Student: The target is a stage 0 sporulation protein A homolog from Eubacteriales.

Its sequence: MLNIAICDDMHLQRELVKILIQEYEIQNCVRFNIYQFESGEKFLEKFLENTNFFDLIFLDNIMKNLTGLQTAINIRSYNKTCHIVFITASEETNFQEVSPLKVIIKPVQIELLDKILDTVLSGEIVKKII

The starting minibinder, 72 residues long: NQKVRTIRRYWPILKRFAEEAARRGYGEEALAIWRENQKFNLRQLRQEIERLRAAGEDPTEAEEAYREIAAD

The predicted pose of the binder on its target:
């Protein structure tokens, strides 16, 4: 069962992403553990308890203190293989240094989210077979 | 048309979400999310209508979706 984090300082944005993931759960008969964080600092506090716990992390870049990019730099200091997806209002930041799975420009489209979840689930299955 | 059908499936989910958030006292934030998504999806549908017409294909489904979302 995948552990998914949603990190964004806007609570309705986090709730919307969660609802779209739950729609995927229903359509595909799967279940995820979904965790919400209101800041990069709060996410990192939990992440550092077990740096291999989260499989997929959605990050907004514009947050009050730590940006999504800064949060991802900290993640990559400990975990090189977890999936990072940015959900952002702007393409101005170069996210490639932290090797994200995807950078999404808001608003989040359900088709793109479905493809991301398909990719992460398929990768987990392949790792167990290979 | 898969793009149009995906947008039409998504829109009622978003609408219900925004209405629920407004009832909970988050009306300004809910409206912002609504308008951002409405604007984006109307642009996507307009582009799809133009593409279909240029290809000589039937745009009726996309036009219906456009009117539904624009009326909200």
């Amino acid at each position: 069962m995948l552990n998914i984090a949603i990190c964004d300082d806007m609570h309705l944005q986090r709730e919307l992403v969660k609802i779209l993931i739950q729609e995927y759960e229903i359509q595909n008969c799967v279940r995820f553990n979904i965790y919400q964080f209101e800041s990069g600092e709060k996410f990192l506090e939990k992440f550092l308890e077990n740096t291999n716990f989260f499989d997929l992390i959605f990050l907004d870049n514009i947050m009050k203190n730590l940006t999504g990019l800064q949060t991802a730099i900290n993640i990559r200091s400990y975990n090189k293989t977890c999936h990072i997806v940015f959900i952002t209002a702007s393409e101005e930041t170069n996210f490639q240094e932290v090797s994200p799975l995807k950078v999404i420009i808001k608003p989040v489209q359900i088709e793109l989210l479905d493809k991301i979840l398909d990719t992460v689930l398929s990768g987990e299955i392949v790792k167990k077979i290979i | 048309n898969q793009k149009v059908r995906t947008i039409r499936r998504y829109w009622p989910i978003l609408k219900r979400f925004a209405e629920e958030a407004a009832r909970r006292g988050y009306g300004e934030e809910a409206l912002a999310i609504w308008r951002e998504n409405q604007k984006f999806n109307l642009r996507q549908l307009r582009q799809e209508i133009e593409r279909l017409r240029a290809a000589g294909e039937d745009p009726t489904e996309a036009e219906e979706a456009y009117r539904e979302i624009a009326a909200d």

What is the site like?

Tutor: Target residues L12, L16, I19, L20, P107 and I110 offer hydrophobic surface, bordered by acidic E15, E23, E111 and D114. Two binder helices and their connecting loop cover it. All structures and binding effects here are computed, not measured.

Student: Does the binder mutation R24S leave binding unchanged?

Tutor: No, predicted binding goes down. R24, in helix 1, forms a salt bridge with target E15, while short, uncharged serine makes no lasting contact. The starting sequence remains the working design.

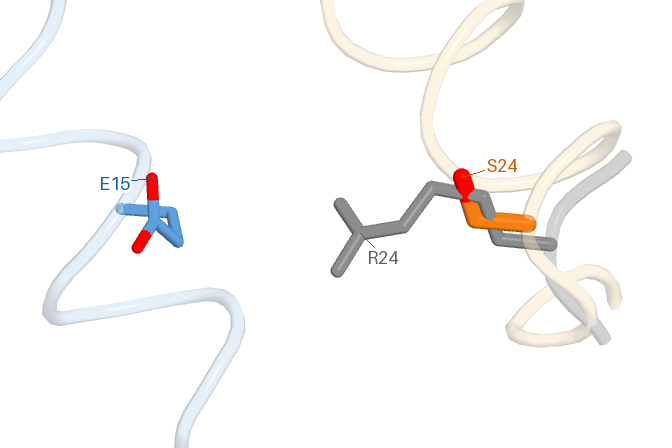
R24S beside target E15, with the old side chain gray, the new one orange and the target blue. Only one of the repeated predictions is pictured each time, with dashes for its possible hydrogen bonds; some don't hold up in repeat predictions, and the text doesn't count them.

Student: Does Q44R weaken or strengthen binding?

Tutor: It strengthens it, in the model. Q44, in helix 2, has no stable partner, but arginine forms a salt bridge with target E111, which probably explains the gain. Q44R is kept.

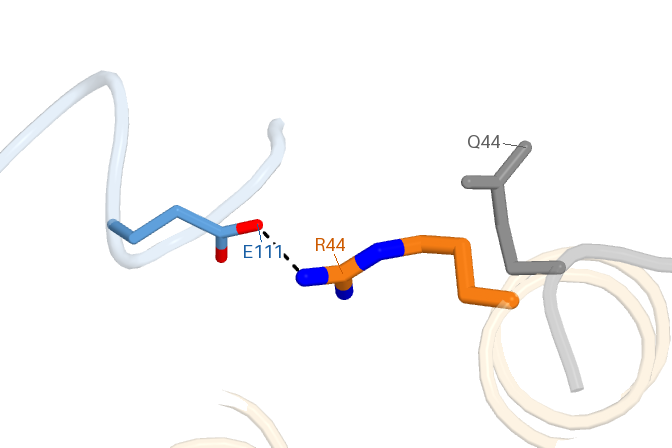
Q44R beside target E111.

Student: Which way does Y10L shift affinity?

Tutor: Sharply downward, by prediction. Y10, in helix 1, rests against target I110; with leucine, the binder cannot be placed reliably. A smaller, branched side chain may not fill the ring's space.

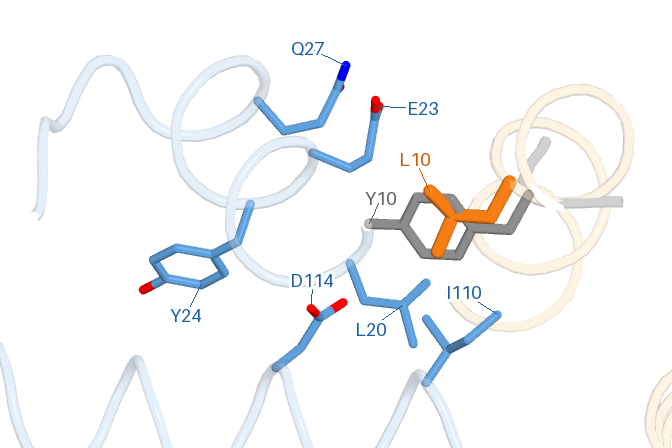
Y10L among target residues including L20 and I110.

Student: Tighter or looser after Y10F?

Tutor: Tighter, as modelled. Phenylalanine keeps the ring without the hydroxyl and touches target L20 as well as I110, suggesting this spot suits a nonpolar aromatic. Elsewhere, binder N37 and N41 gain hydrogen bonds to target Q109, while E29 loses contact with target M10. Y10F joins the working design.

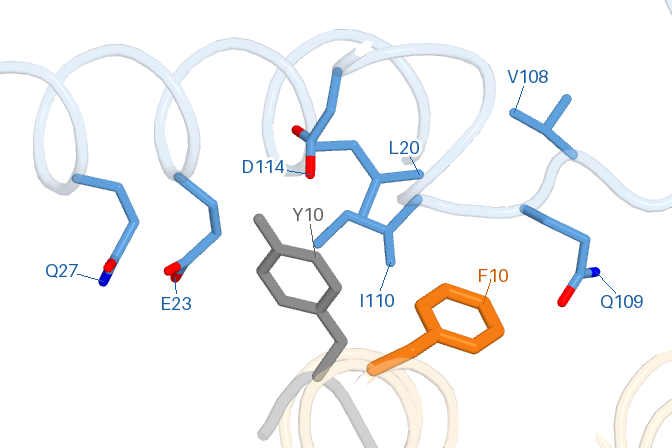
Y10F with target L20, Q109, I110 and their neighbours.

Student: If the F17R variant were built, would it beat the working design?

Tutor: Probably not; it is predicted to fall far short. F17, in helix 1, nestles among target L12, E15, L16 and I19. Arginine leaves no trustworthy binding arrangement, plausibly because it puts a charge into a mostly greasy patch.

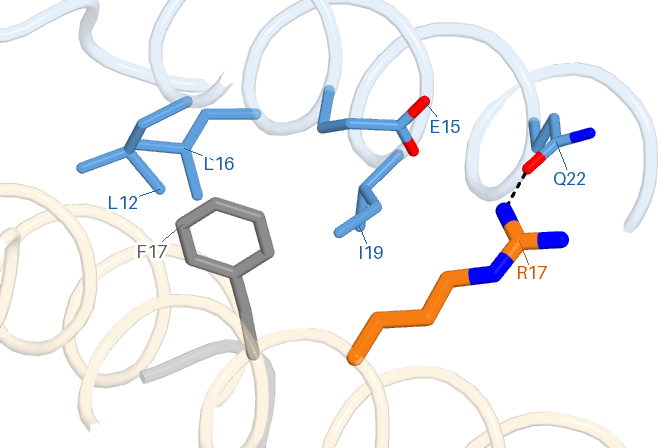
F17R with target L12, E15, L16 and I19.

Student: Does R9E with F40H bind more tightly or more loosely?

Tutor: Much more loosely, in the prediction. R9, in helix 1, touches target I110 and pairs with D114; glutamate loses both and may be repelled by nearby acids. At position 40 in helix 2, histidine keeps phenylalanine's contacts with target P107 and Q109. The contacts implicate R9E, but this step doesn't isolate it.

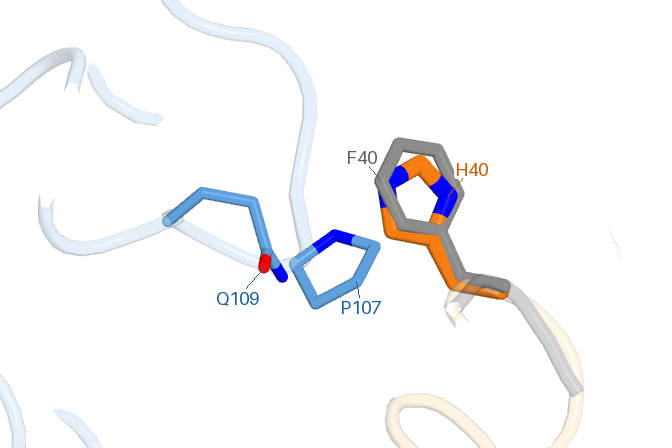
F40H beside target P107 and Q109.

Student: Does R9Y with N41Q leave binding unchanged?

Tutor: No, computed binding goes up. Y9 still touches target I110, and trades the D114 salt bridge for hydrogen bonds to E23 and Q27. In helix 2, position 41 loses its hydrogen bond to target Q109, as do N37 and R44. Tyrosine's new bonds may outweigh those losses, though the credit belongs to the pair. Both mutations carry forward.

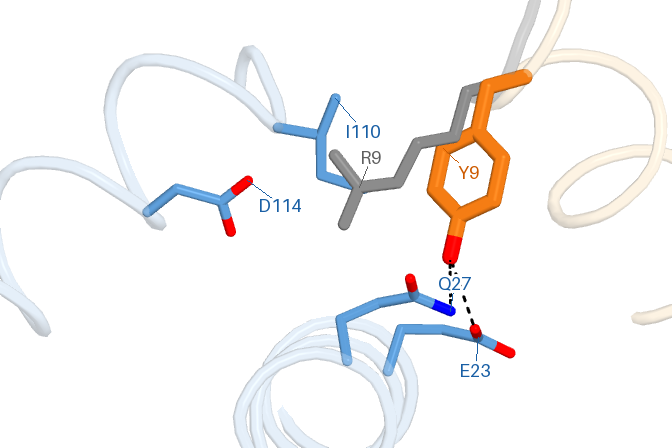
R9Y with target E23, Q27, I110 and D114.

Student: Does I33F with E36R weaken or strengthen binding?

Tutor: It greatly weakens predicted binding. In helix 2, I33 meets target L12 and E36 meets P107, whereas the variant has no dependable placement. The bulkier ring, the reversed charge or both could be responsible.

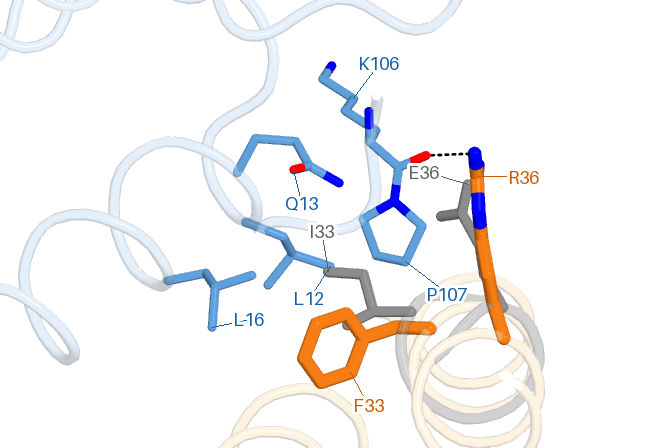
I33F and E36R with target L12, L16, K106 and P107.

Student: Predict the direction for F40G.

Tutor: Downward; expected affinity drops steeply. The ring lies against target P107 and Q109, while glycine only grazes P107 and may also loosen the helix. Binder Y9 loses target I110 too. New contacts from binder T6, F10 and R24, to target I110, E23 and E15 respectively, apparently don't compensate.

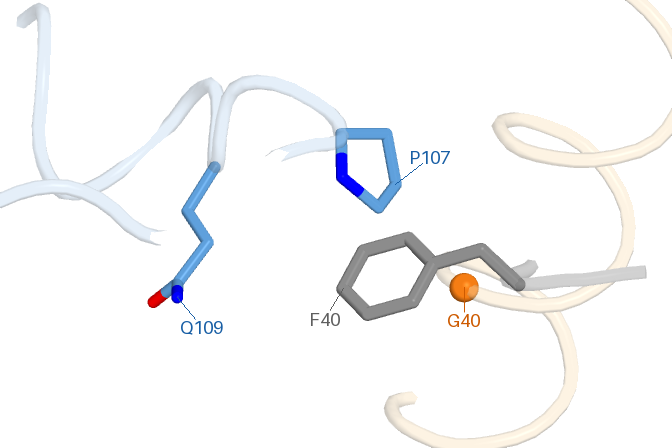
F40G beside target P107 and Q109.

Student: Tighter or looser after E36Q with F40Y?

Tutor: Looser, the model says. Position 36 still touches target P107, and position 40 still touches P107 and Q109. A charge is removed and a hydroxyl added, but the contacts don't explain the decline.

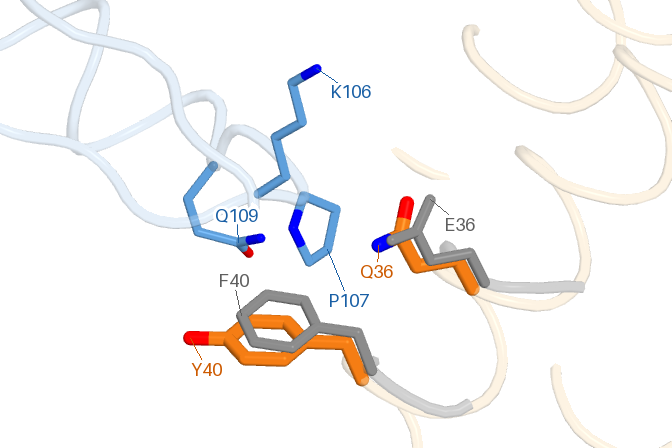
E36Q and F40Y with target K106, P107 and Q109.

Student: Would a variant with E29M and I33Q beat the working design?

Tutor: Probably not; its predicted binding is far poorer. E29, in helix 2, lies against target M10 and L12 and hydrogen-bonds to the L12 backbone, while I33 also touches L12. The variant finds no convincing fit. Methionine probably cannot replace that bond, and glutamine brings polarity to a hydrophobic contact.

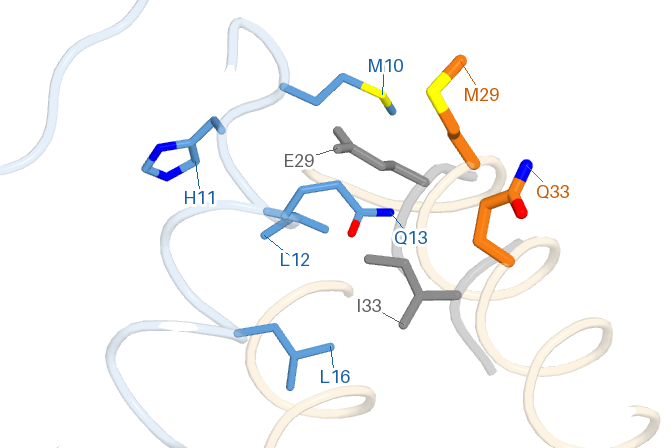
E29M and I33Q, overlaid on the earlier design's pose, near target M10, L12 and L16.

Student: Does Y26R bind more tightly or more loosely?

Tutor: Far more loosely, by prediction. Y26, in the binder's loop, leans on target H11 and L12. With arginine the binder's position becomes uncertain, suggesting that a flexible, charged chain substitutes poorly for the ring.

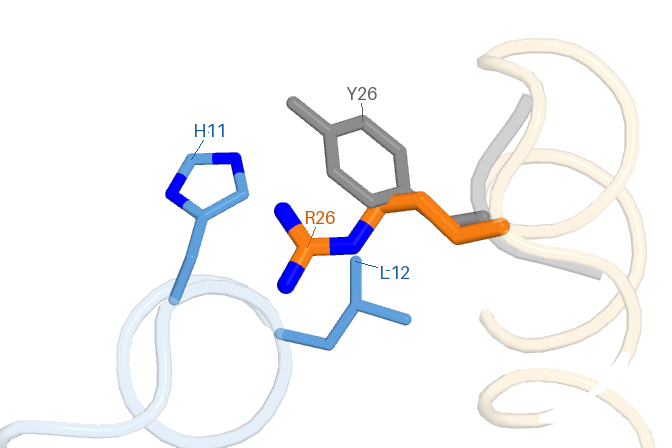
Y26R, overlaid on the earlier design's pose, near target H11 and L12.

Student: Does T6I with E29K leave binding unchanged?

Tutor: No, modelled binding falls a long way. T6, in helix 1, touches target E111, and E29 holds the target's L12 backbone. No reliable complex emerges for the variant. Lysine's side chain cannot accept that hydrogen bond, though T6I may contribute too.

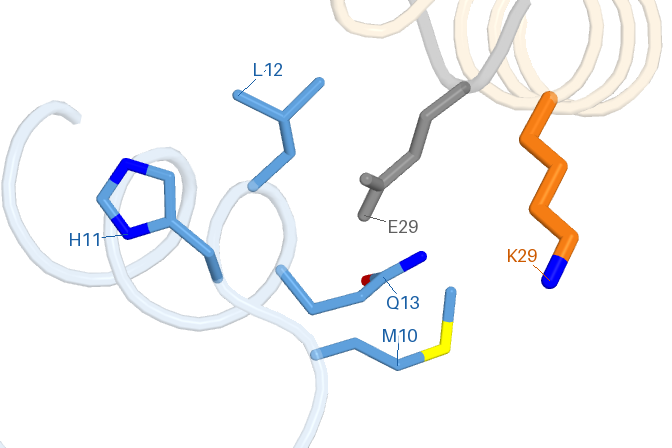
E29K, overlaid on the earlier design's pose, near target M10, H11, L12 and Q13.

Student: Does F17W with A21G weaken or strengthen binding?

Tutor: It weakens it severely in the model, leaving no clear placement. F17 sits on the target's L12, L16 and I19 patch, and A21, a helical turn away, also touches L12. Tryptophan may be too large, while glycine removes a methyl group and may destabilize the helix.

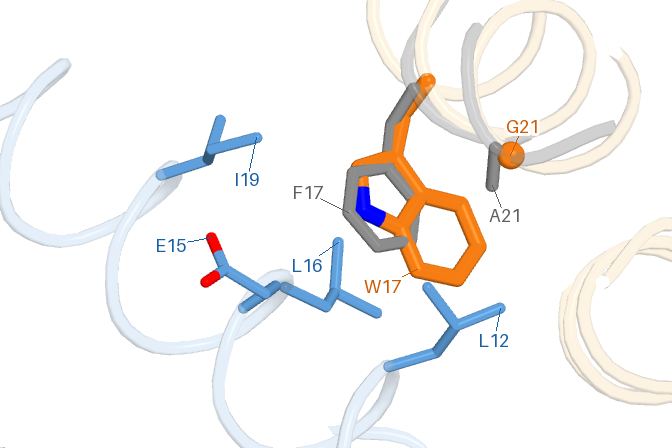
F17W and A21G, overlaid on the earlier design's pose, near target L12, E15, L16 and I19.

Student: Which way does E29M with I33M shift affinity?

Tutor: Far downward, as predicted. The contacts with target M10 and L12 give way to an uncertain arrangement. Keeping position 33 hydrophobic doesn't rescue E29M, which hints that the glutamate matters, although it is never changed alone.

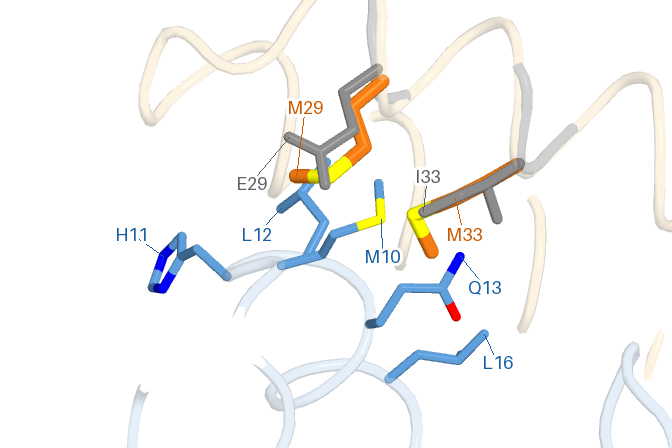
E29M and I33M, overlaid on the earlier design's pose, near target M10, L12 and L16.

Student: Tighter or looser after I33L?

Tutor: Looser, as computed. Leucine touches target L16 instead of L12. Binder E36 loses target P107, while R24 regains a salt bridge with target E15. Since the two side chains are the same size, branching seems to matter here.

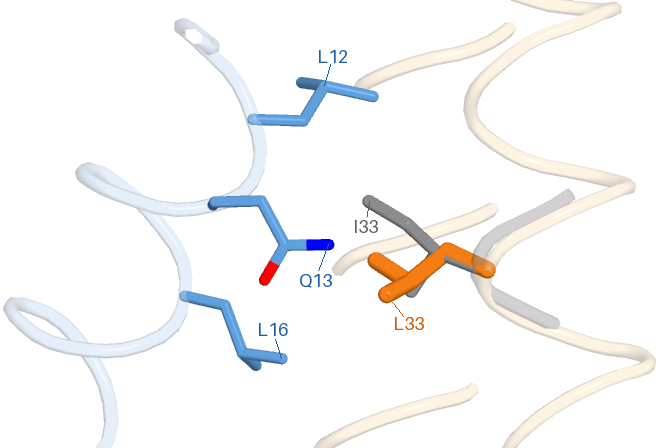
I33L with target L12, Q13 and L16.

Student: Which design comes out best overall?

Tutor: The one carrying R9Y, Y10F, N41Q and Q44R. It is predicted to bind far better than the start, with a confidently modelled interface.

Its sequence: NQKVRTIRYFWPILKRFAEEAARRGYGEEALAIWRENQKFQLRRLRQEIERLRAAGEDPTEAEEAYREIAAD

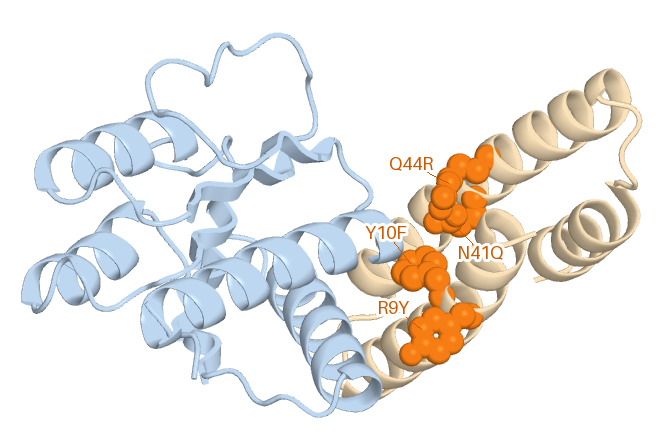
The final complex, with the target pale blue, the binder pale orange and the side chains that differ from the start as orange spheres.

Student: What does this target want from a binder?

Tutor: The predictions favor aromatic rings on its hydrophobic patches: binder F10 on target L20 and I110, F17 on L12, L16 and I19, Y26 on H11 and L12, and F40 on P107 and Q109. Around target L12, they favor isoleucine at binder position 33 and, less certainly, A21 and the hydrogen-bond acceptor E29.

At the acidic border, they favor arginines at binder positions 24 and 44, and a hydrogen-bonding tyrosine at 9, seen only together with N41Q. They argue against swapping the rings for small or charged residues, and against assuming that a close substitute such as I33L is harmless. Charge reversals at binder positions 9, 29 and 36 also look risky, though that evidence comes only from paired mutations.